# Fitting a nanobody to L-rhamnose mutarotase

A tryptophan on a helix of bacterial L-rhamnose mutarotase, together with nearby leucine, methionine and tyrosine side chains, formed the hydrophobic pocket at this target site. All structures and changes in binding described here were computed predictions, not laboratory measurements.

Target sequence: MSLEVVAFKMQLNPGQSAEYKRRHDDIWPELSQALRDAGVIDYSIHLDDETNTLFAVMKRKTNHGLDELSNTDLMQRWWAHMADIMQTNPDNVPISTPLTNLFEL

Starting nanobody: QVQLQESGGGLVQPGGSLRLSCAASGFTLSNYTMSWVRQAPGEGREWVSGIRPPWGITDYADSVKGRFTIARDNVKNTLYLLMDSLKSDDTAVYYCAKSVNTIGQKDLSLIDSWGQGTQVTVSS

In the starting model, the binder's CDR2 loop reached into the pocket, while CDR3 lay along target residues Ile95 to Pro98. Numbering is sequential along each chain and follows no antibody scheme. Each design was made by substituting binder residues in the best design so far, called the template.

## 1. W55F/N101T/I103E

Binder Trp55 sat in the pocket against target Leu35, Tyr43, Met58, Leu66 and Trp79. In CDR3, Asn101 had no steady partner and Ile103 touched target Ile95. The design ranked about level with the template, which was kept. Phe55 traded target Tyr43 for Met75, Thr101 brushed the target, and Glu103 still met Ile95. A smaller aromatic ring apparently suited the pocket too.

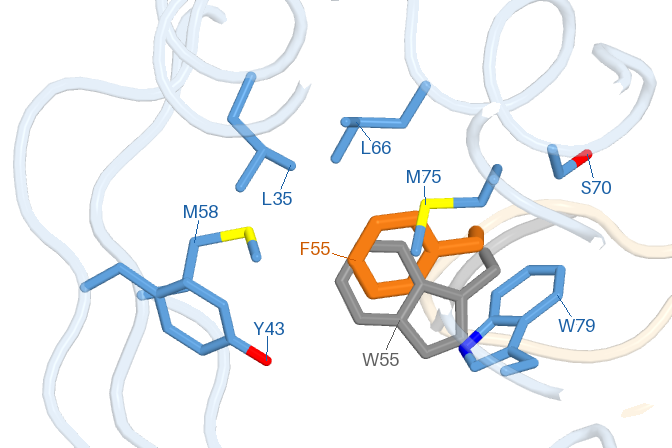
W55F among target Leu35, Met58, Leu66 and Trp79, with the old side chain gray, the new one orange and target residues blue. In every panel, a dashed line is a polar contact in that particular model; only those that persist from model to model count as bonds in the text.

## 2. N31Q/I57T/Q105T

Binder Ile57 rested on target Ser70, Trp79 and Val93, Asn31 in CDR1 grazed target Val6, Arg60 and Pro98, and Gln105 in CDR3 made no lasting contact. The ranking hardly moved, and the template stayed. Thr57 only skimmed Val93 and Thr105 remained free, but Gln31 leaned on Val6 and binder Ser30 gained a hydrogen bond to target Glu4, perhaps in compensation.

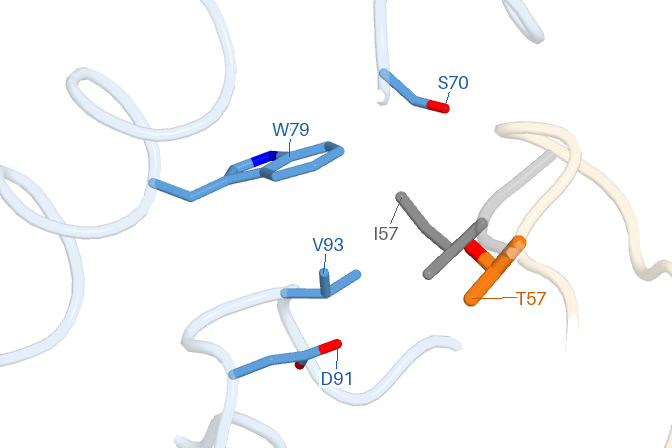
I57T beside target Ser70, Trp79 and Val93.

## 3. S30I/R52E/V100I

Binder Ser30 hydrogen-bonded to target Arg60, Arg52 in CDR2 formed a salt bridge with target Asp91, and Val100 in CDR3 had no steady partner. The result was a predicted loss, and the binder could not be placed reliably. Glutamate near Asp91 may have turned attraction into repulsion, although Ile30 also lacked serine's hydrogen-bonding hydroxyl.

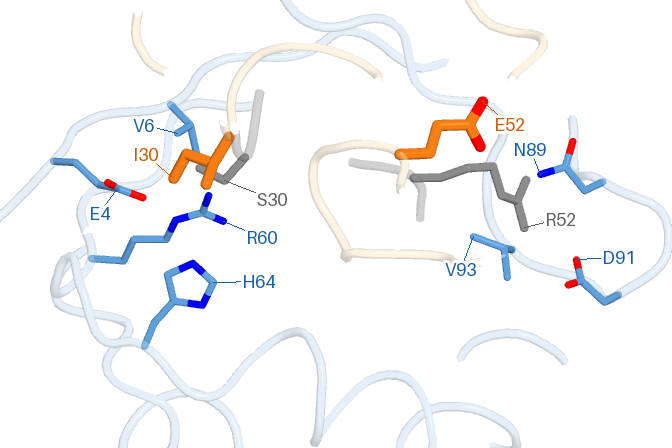
S30I/R52E with target Arg60 and Asp91.

## 4. S30E/R52M/G56N

Binder Ser30 and Arg52 were replaced again, along with Gly56, which lay lightly against target Asp67 and Ser70. This design ranked worse, with an uncertain binding position. Methionine is long like arginine but uncharged, so the missing salt bridge was one possible cause.

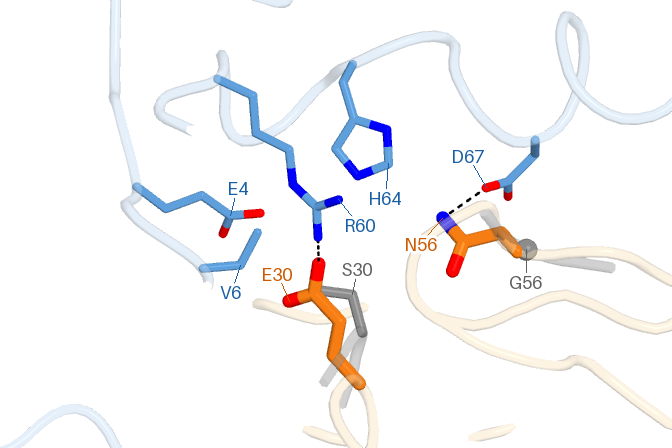
S30E/G56N near target Arg60, His64 and Asp67.

## 5. R52H/W55N

These substitutions altered the binder's bridge to target Asp91 and its pocket residue. A predicted loss followed, and no dependable arrangement emerged. Histidine is shorter than arginine and mostly neutral, while small, polar asparagine was probably a poor match for the hydrophobic pocket.

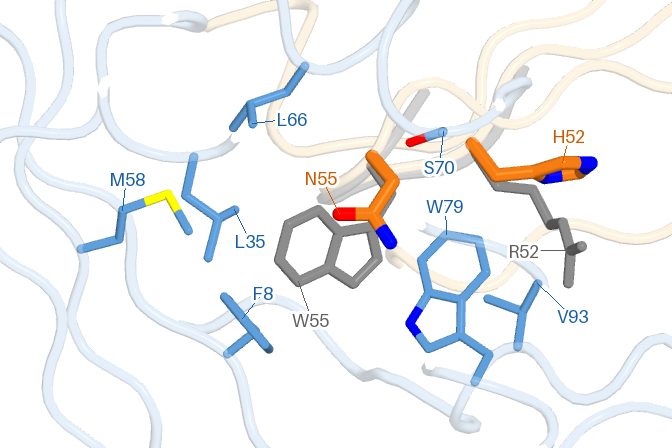
R52H/W55N laid onto the template's pose, near target Met58, Leu66 and Trp79.

## 6. P54M/W55Y/T58S

Just before the binder's pocket tryptophan, Pro54 touched target Phe8 and hydrogen-bonded through its backbone to target Arg60. Binder Thr58 grazed target Asn71. The design ranked worse, and its contacts were unresolved. Removing proline may have loosened the loop, or the tyrosine hydroxyl may have been costly to bury.

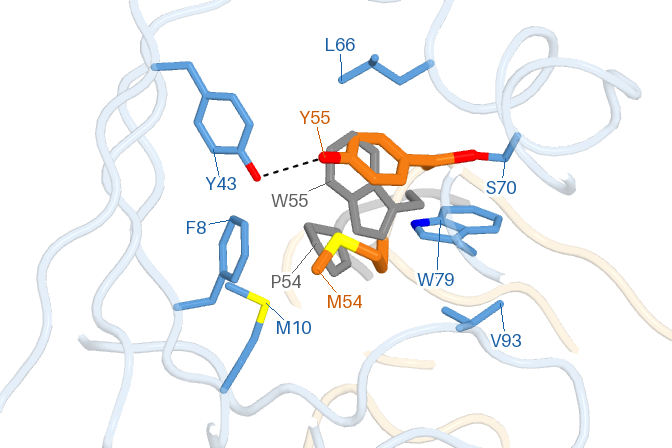
P54M/W55Y with target Phe8, Tyr43 and Trp79.

## 7. N31Y/W55K

Binder Asn31 made only glancing contacts, whereas Trp55 was surrounded by target side chains. Replacing them gave a predicted loss and no trustworthy placement. The cost of burying lysine's charge offered a likely explanation, though its effect was not separated from that of Tyr31.

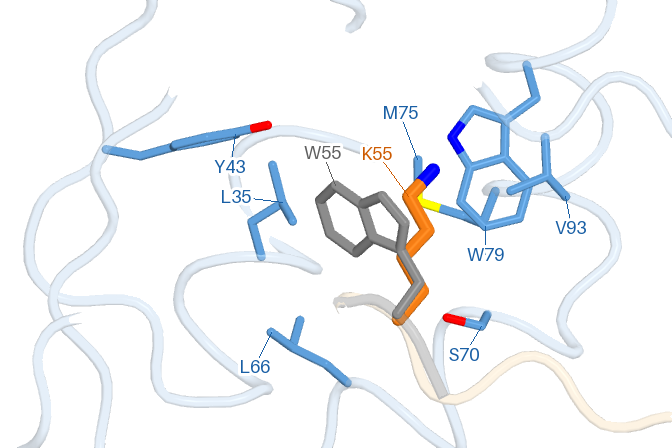
W55K overlaid on the template's pose, among target Leu35, Tyr43, Leu66 and Trp79.

## 8. R52F/W55S/T102H

Binder Arg52 and Trp55 were changed along with Thr102, which touched target Pro98 and Ser96 and hydrogen-bonded to the latter's backbone. The design ranked below the template and found no convincing position. It plausibly suffered from losing both the charge pair and the ring that filled the pocket.

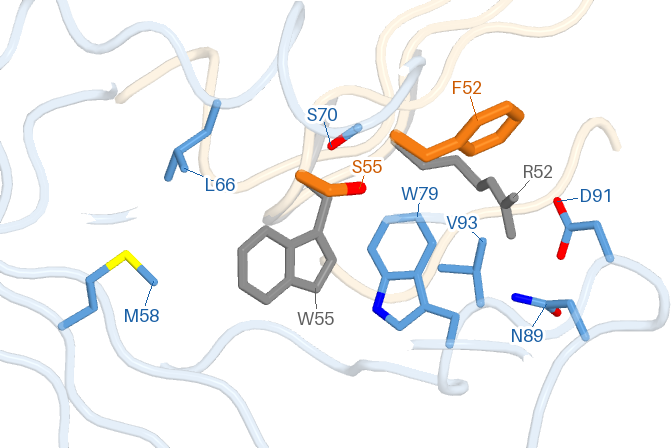
R52F/W55S superimposed on the template's pose, near target Leu66, Trp79 and Asp91.

## 9. G56Y/N101T/I103E

Binder Gly56 scarcely reached target Asp67 and Ser70, Asn101 was unpartnered, and Ile103 lay on target Ile95. The predicted gain was large, and this design became the template.

Tyr56 hydrogen-bonded to target Arg60 and rested against His64 and Asp67. Binder Thr101 made light contacts, and Glu103 stayed on Ile95. Binder Tyr32 now met target Pro98, and binder Thr102 paired backbone to backbone with target Ser96, while some framework contacts disappeared. The CDR3 substitutions had brought no net gain in design 1, which pointed to the new tyrosine, although it was never tested alone.

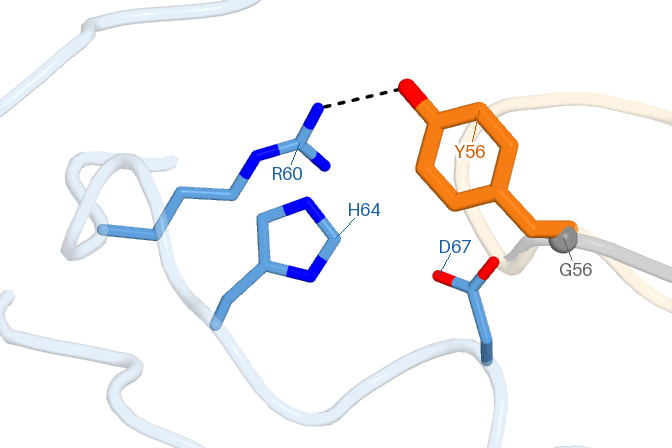
G56Y beside target Arg60, His64 and Asp67.

## 10. Y56F/I57L/T102S

In the new template, Tyr56 bonded to target Arg60, Ile57 lay against target Ser70, Trp79 and Val93, and Thr102 hydrogen-bonded to target Asn89 and Ser96. These conservative substitutions ranked far worse. The binder shifted, leaving Phe56 and Leu57 with faint contacts and Ser102 with no steady ones, and its Tyr32 left target Pro98. The missing tyrosine hydroxyl or leucine's different branching could have unsettled CDR2.

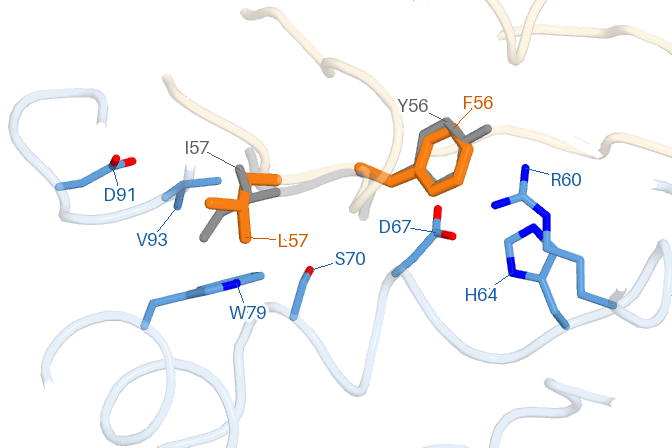
Y56F/I57L with target Arg60, Ser70 and Trp79.

## 11. R52L/P53L

Binder Arg52 paired with target Asp91, and the backbone of neighboring Pro53 hydrogen-bonded to target Ser96. The outcome was a predicted loss. Leu53 reached target Pro98, but binder Tyr32 lost that contact and Leu52 found no stable partner. The new hydrophobic contact apparently could not make up for the polar ones removed.

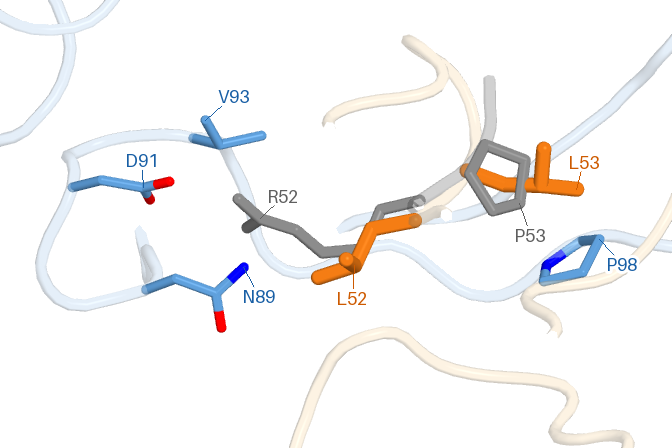
R52L/P53L near target Asp91, Val93 and Pro98.

## 12. N31D/P53Y

Binder Asn31 now only grazed target Pro98, and Pro53 made its backbone bond to target Ser96. The ranking was essentially unchanged, so the template was retained. Asp31 remained peripheral, while Tyr53 touched target Phe8 and Pro98 and hydrogen-bonded to the target backbone at Ala7. CDR3 gained hydrogen bonds too, but binder Ile57 lost target Ser70 and Trp79, possibly cancelling the benefit.

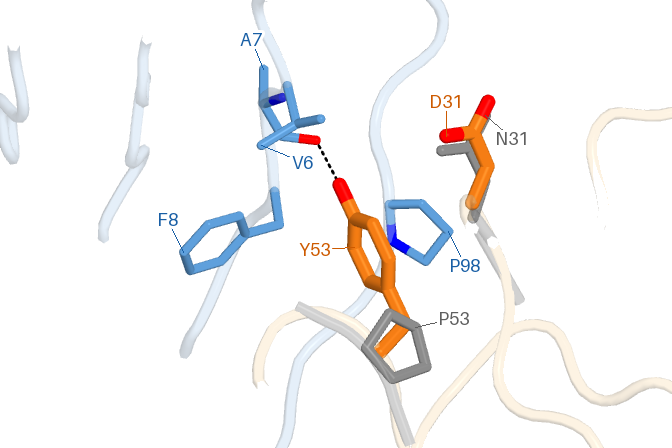
N31D/P53Y beside target Ala7, Phe8 and Pro98.

## 13. Y32P/R52N/I57F

Binder Tyr32 lay on target Pro98, Arg52 bridged to target Asp91, and Ile57 bordered the pocket. A large predicted loss resulted, with no reliable pose to inspect. Proline could have distorted CDR1, asparagine lacked the charge for the bridge, and phenylalanine may have crowded the pocket's rim.

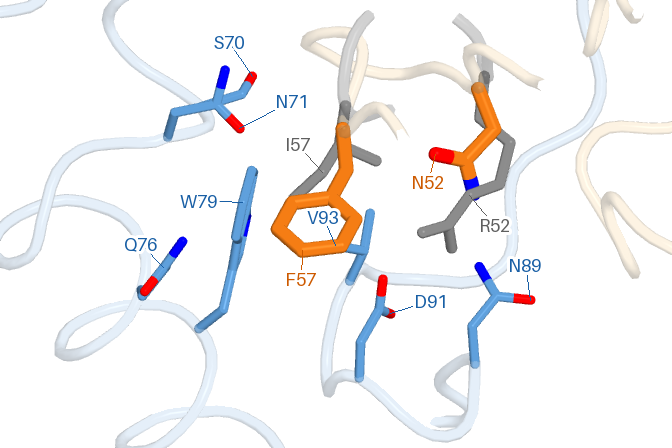
R52N/I57F with target Trp79, Asp91 and Val93.

## 14. P53G/I57P

Binder Pro53, bonded to target Ser96, and Ile57, resting on target Trp79 and its neighbors, flanked the tip of CDR2. The design ranked far worse and could not be positioned with confidence. Glycine adds flexibility, whereas proline restricts the backbone and removes its amide hydrogen, so either might have reshaped the loop.

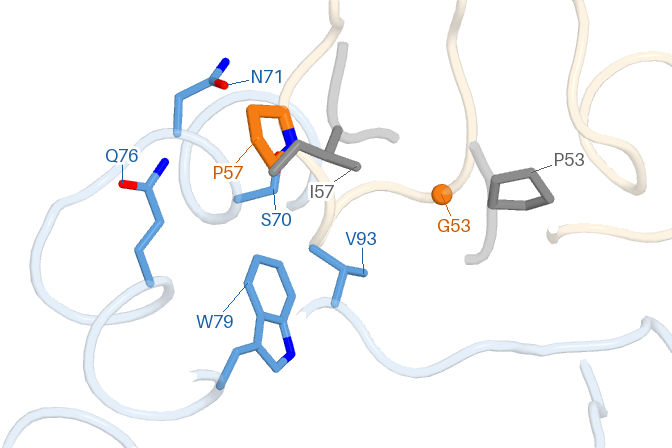
P53G/I57P laid onto the template's pose, near target Ser70, Trp79 and Val93.

## 15. W55F/T102S

Binder Trp55 still filled the pocket, and Thr102 bonded to target Asn89 and Ser96. Trimming both produced a predicted gain and a new template. Phe55 kept the pocket contacts except target Leu35, and Ser102 preserved threonine's hydrogen bonds. Binder Tyr56 settled against target Arg60, and binder Thr101 gained a hydrogen bond to target Thr97.

The smaller side chains may have allowed closer seating. Both had appeared in designs that brought no gain (1 and 10), so their value had to be read alongside the accompanying substitutions.

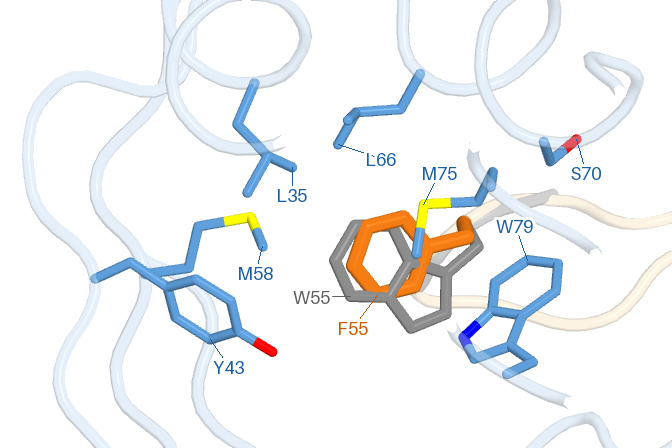
W55F among target Tyr43, Met58, Leu66 and Trp79.

## 16. N31I/Q105Y

Binder Asn31 brushed target Val6 and Pro98, and Gln105 lacked a steady partner. This design ranked better and was carried forward as the template. Ile31 packed against Pro98 and Tyr105 against target Asn89, although binder Tyr56 lost its packing with target Arg60 while keeping the hydrogen bond. Either substitution, or both, may have helped by burying more surface at the interface's edges.

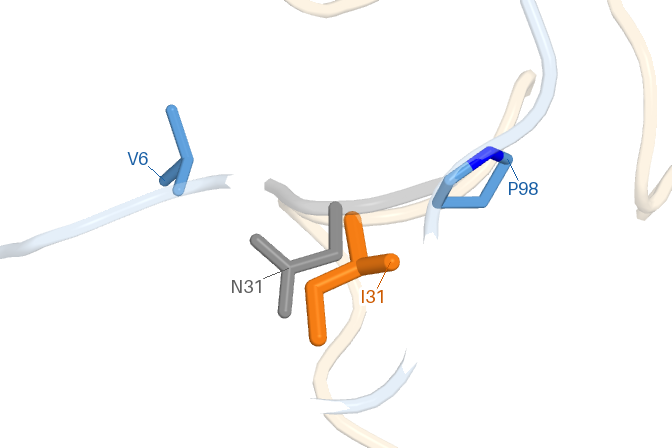
N31I beside target Val6 and Pro98.

## 17. I57P/Y105R

Binder Ile57 covered target Ser70, Trp79 and Val93, and Tyr105 lay on target Asn89. Their replacement brought a large predicted loss and left the binding position unclear. As in design 14, proline at 57 may have disrupted CDR2, but again it came with another substitution.

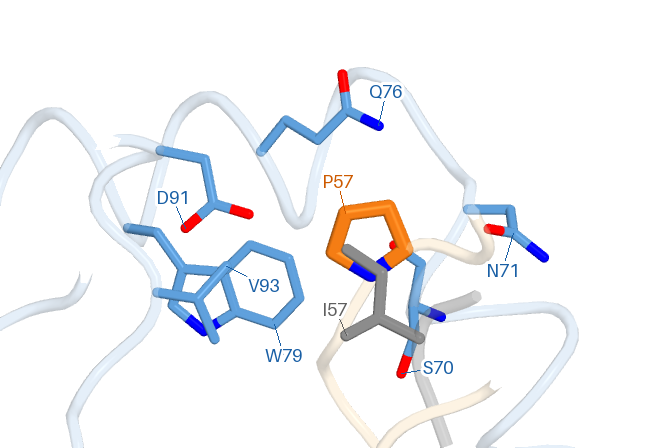
I57P near target Ser70, Trp79 and Val93.

## 18. Y56F/S102G

The hydroxyls of binder Tyr56 and Ser102 hydrogen-bonded to target Arg60 and the backbone of target Ser96, respectively. Without them, the design ranked far worse. Phe56 still touched target His64 and Asp67, and Gly102 kept its backbone bonds, but the side-chain bonds vanished, as did the bond from binder Pro53 to Ser96. Together with design 10, this suggested that the tyrosine hydroxyl mattered, although glycine could also have contributed.

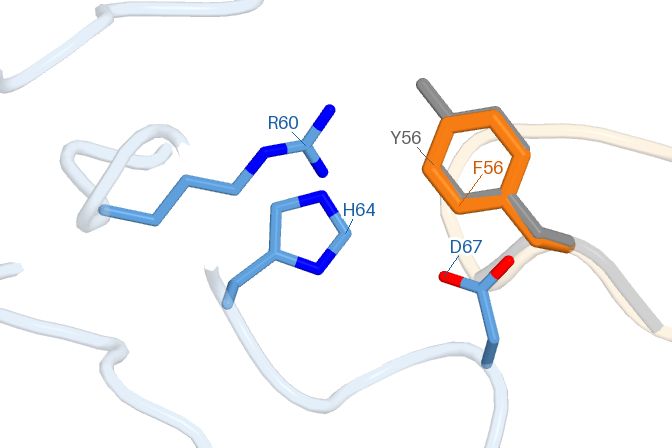
Y56F with target Arg60, His64 and Asp67.

## What the predictions favored

Design 16 was the best overall, ranking far above the start with a confidently predicted interface. It carried N31I/W55F/G56Y/N101T/T102S/I103E/Q105Y.

Final nanobody: QVQLQESGGGLVQPGGSLRLSCAASGFTLSIYTMSWVRQAPGEGREWVSGIRPPFYITDYADSVKGRFTIARDNVKNTLYLLMDSLKSDDTAVYYCAKSVTSEGYKDLSLIDSWGQGTQVTVSS

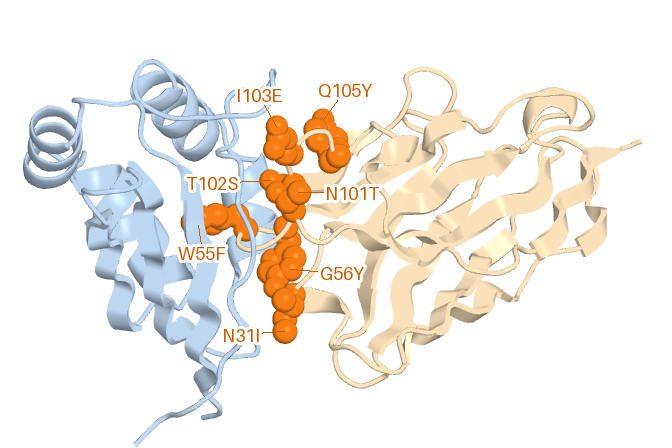
The final complex, with the target pale blue, the binder pale orange and side chains that differ from the start as orange spheres.

The predictions favored an interface centered on the binder's CDR2: arginine at 52 to pair with target Asp91, proline at 54 against target Phe8, and phenylalanine or tryptophan at 55 in the pocket. Tyrosine at 56 supplied a ring for target His64 and Asp67 and a hydroxyl for target Arg60, while isoleucine at 57 covered the rim by target Trp79.

Around this core, the best models used small hydroxyl-bearing residues at binder positions 101 and 102 to hydrogen-bond along target Ser96 and Thr97. At the edges, they placed binder Ile31 and Tyr32 on target Pro98 and binder Tyr105 on target Asn89.

The changes to avoid, inferred from combined substitutions, were removing the positive charge at 52, placing a small polar or charged residue at 55, dropping the hydroxyl at 56, and introducing proline at 57.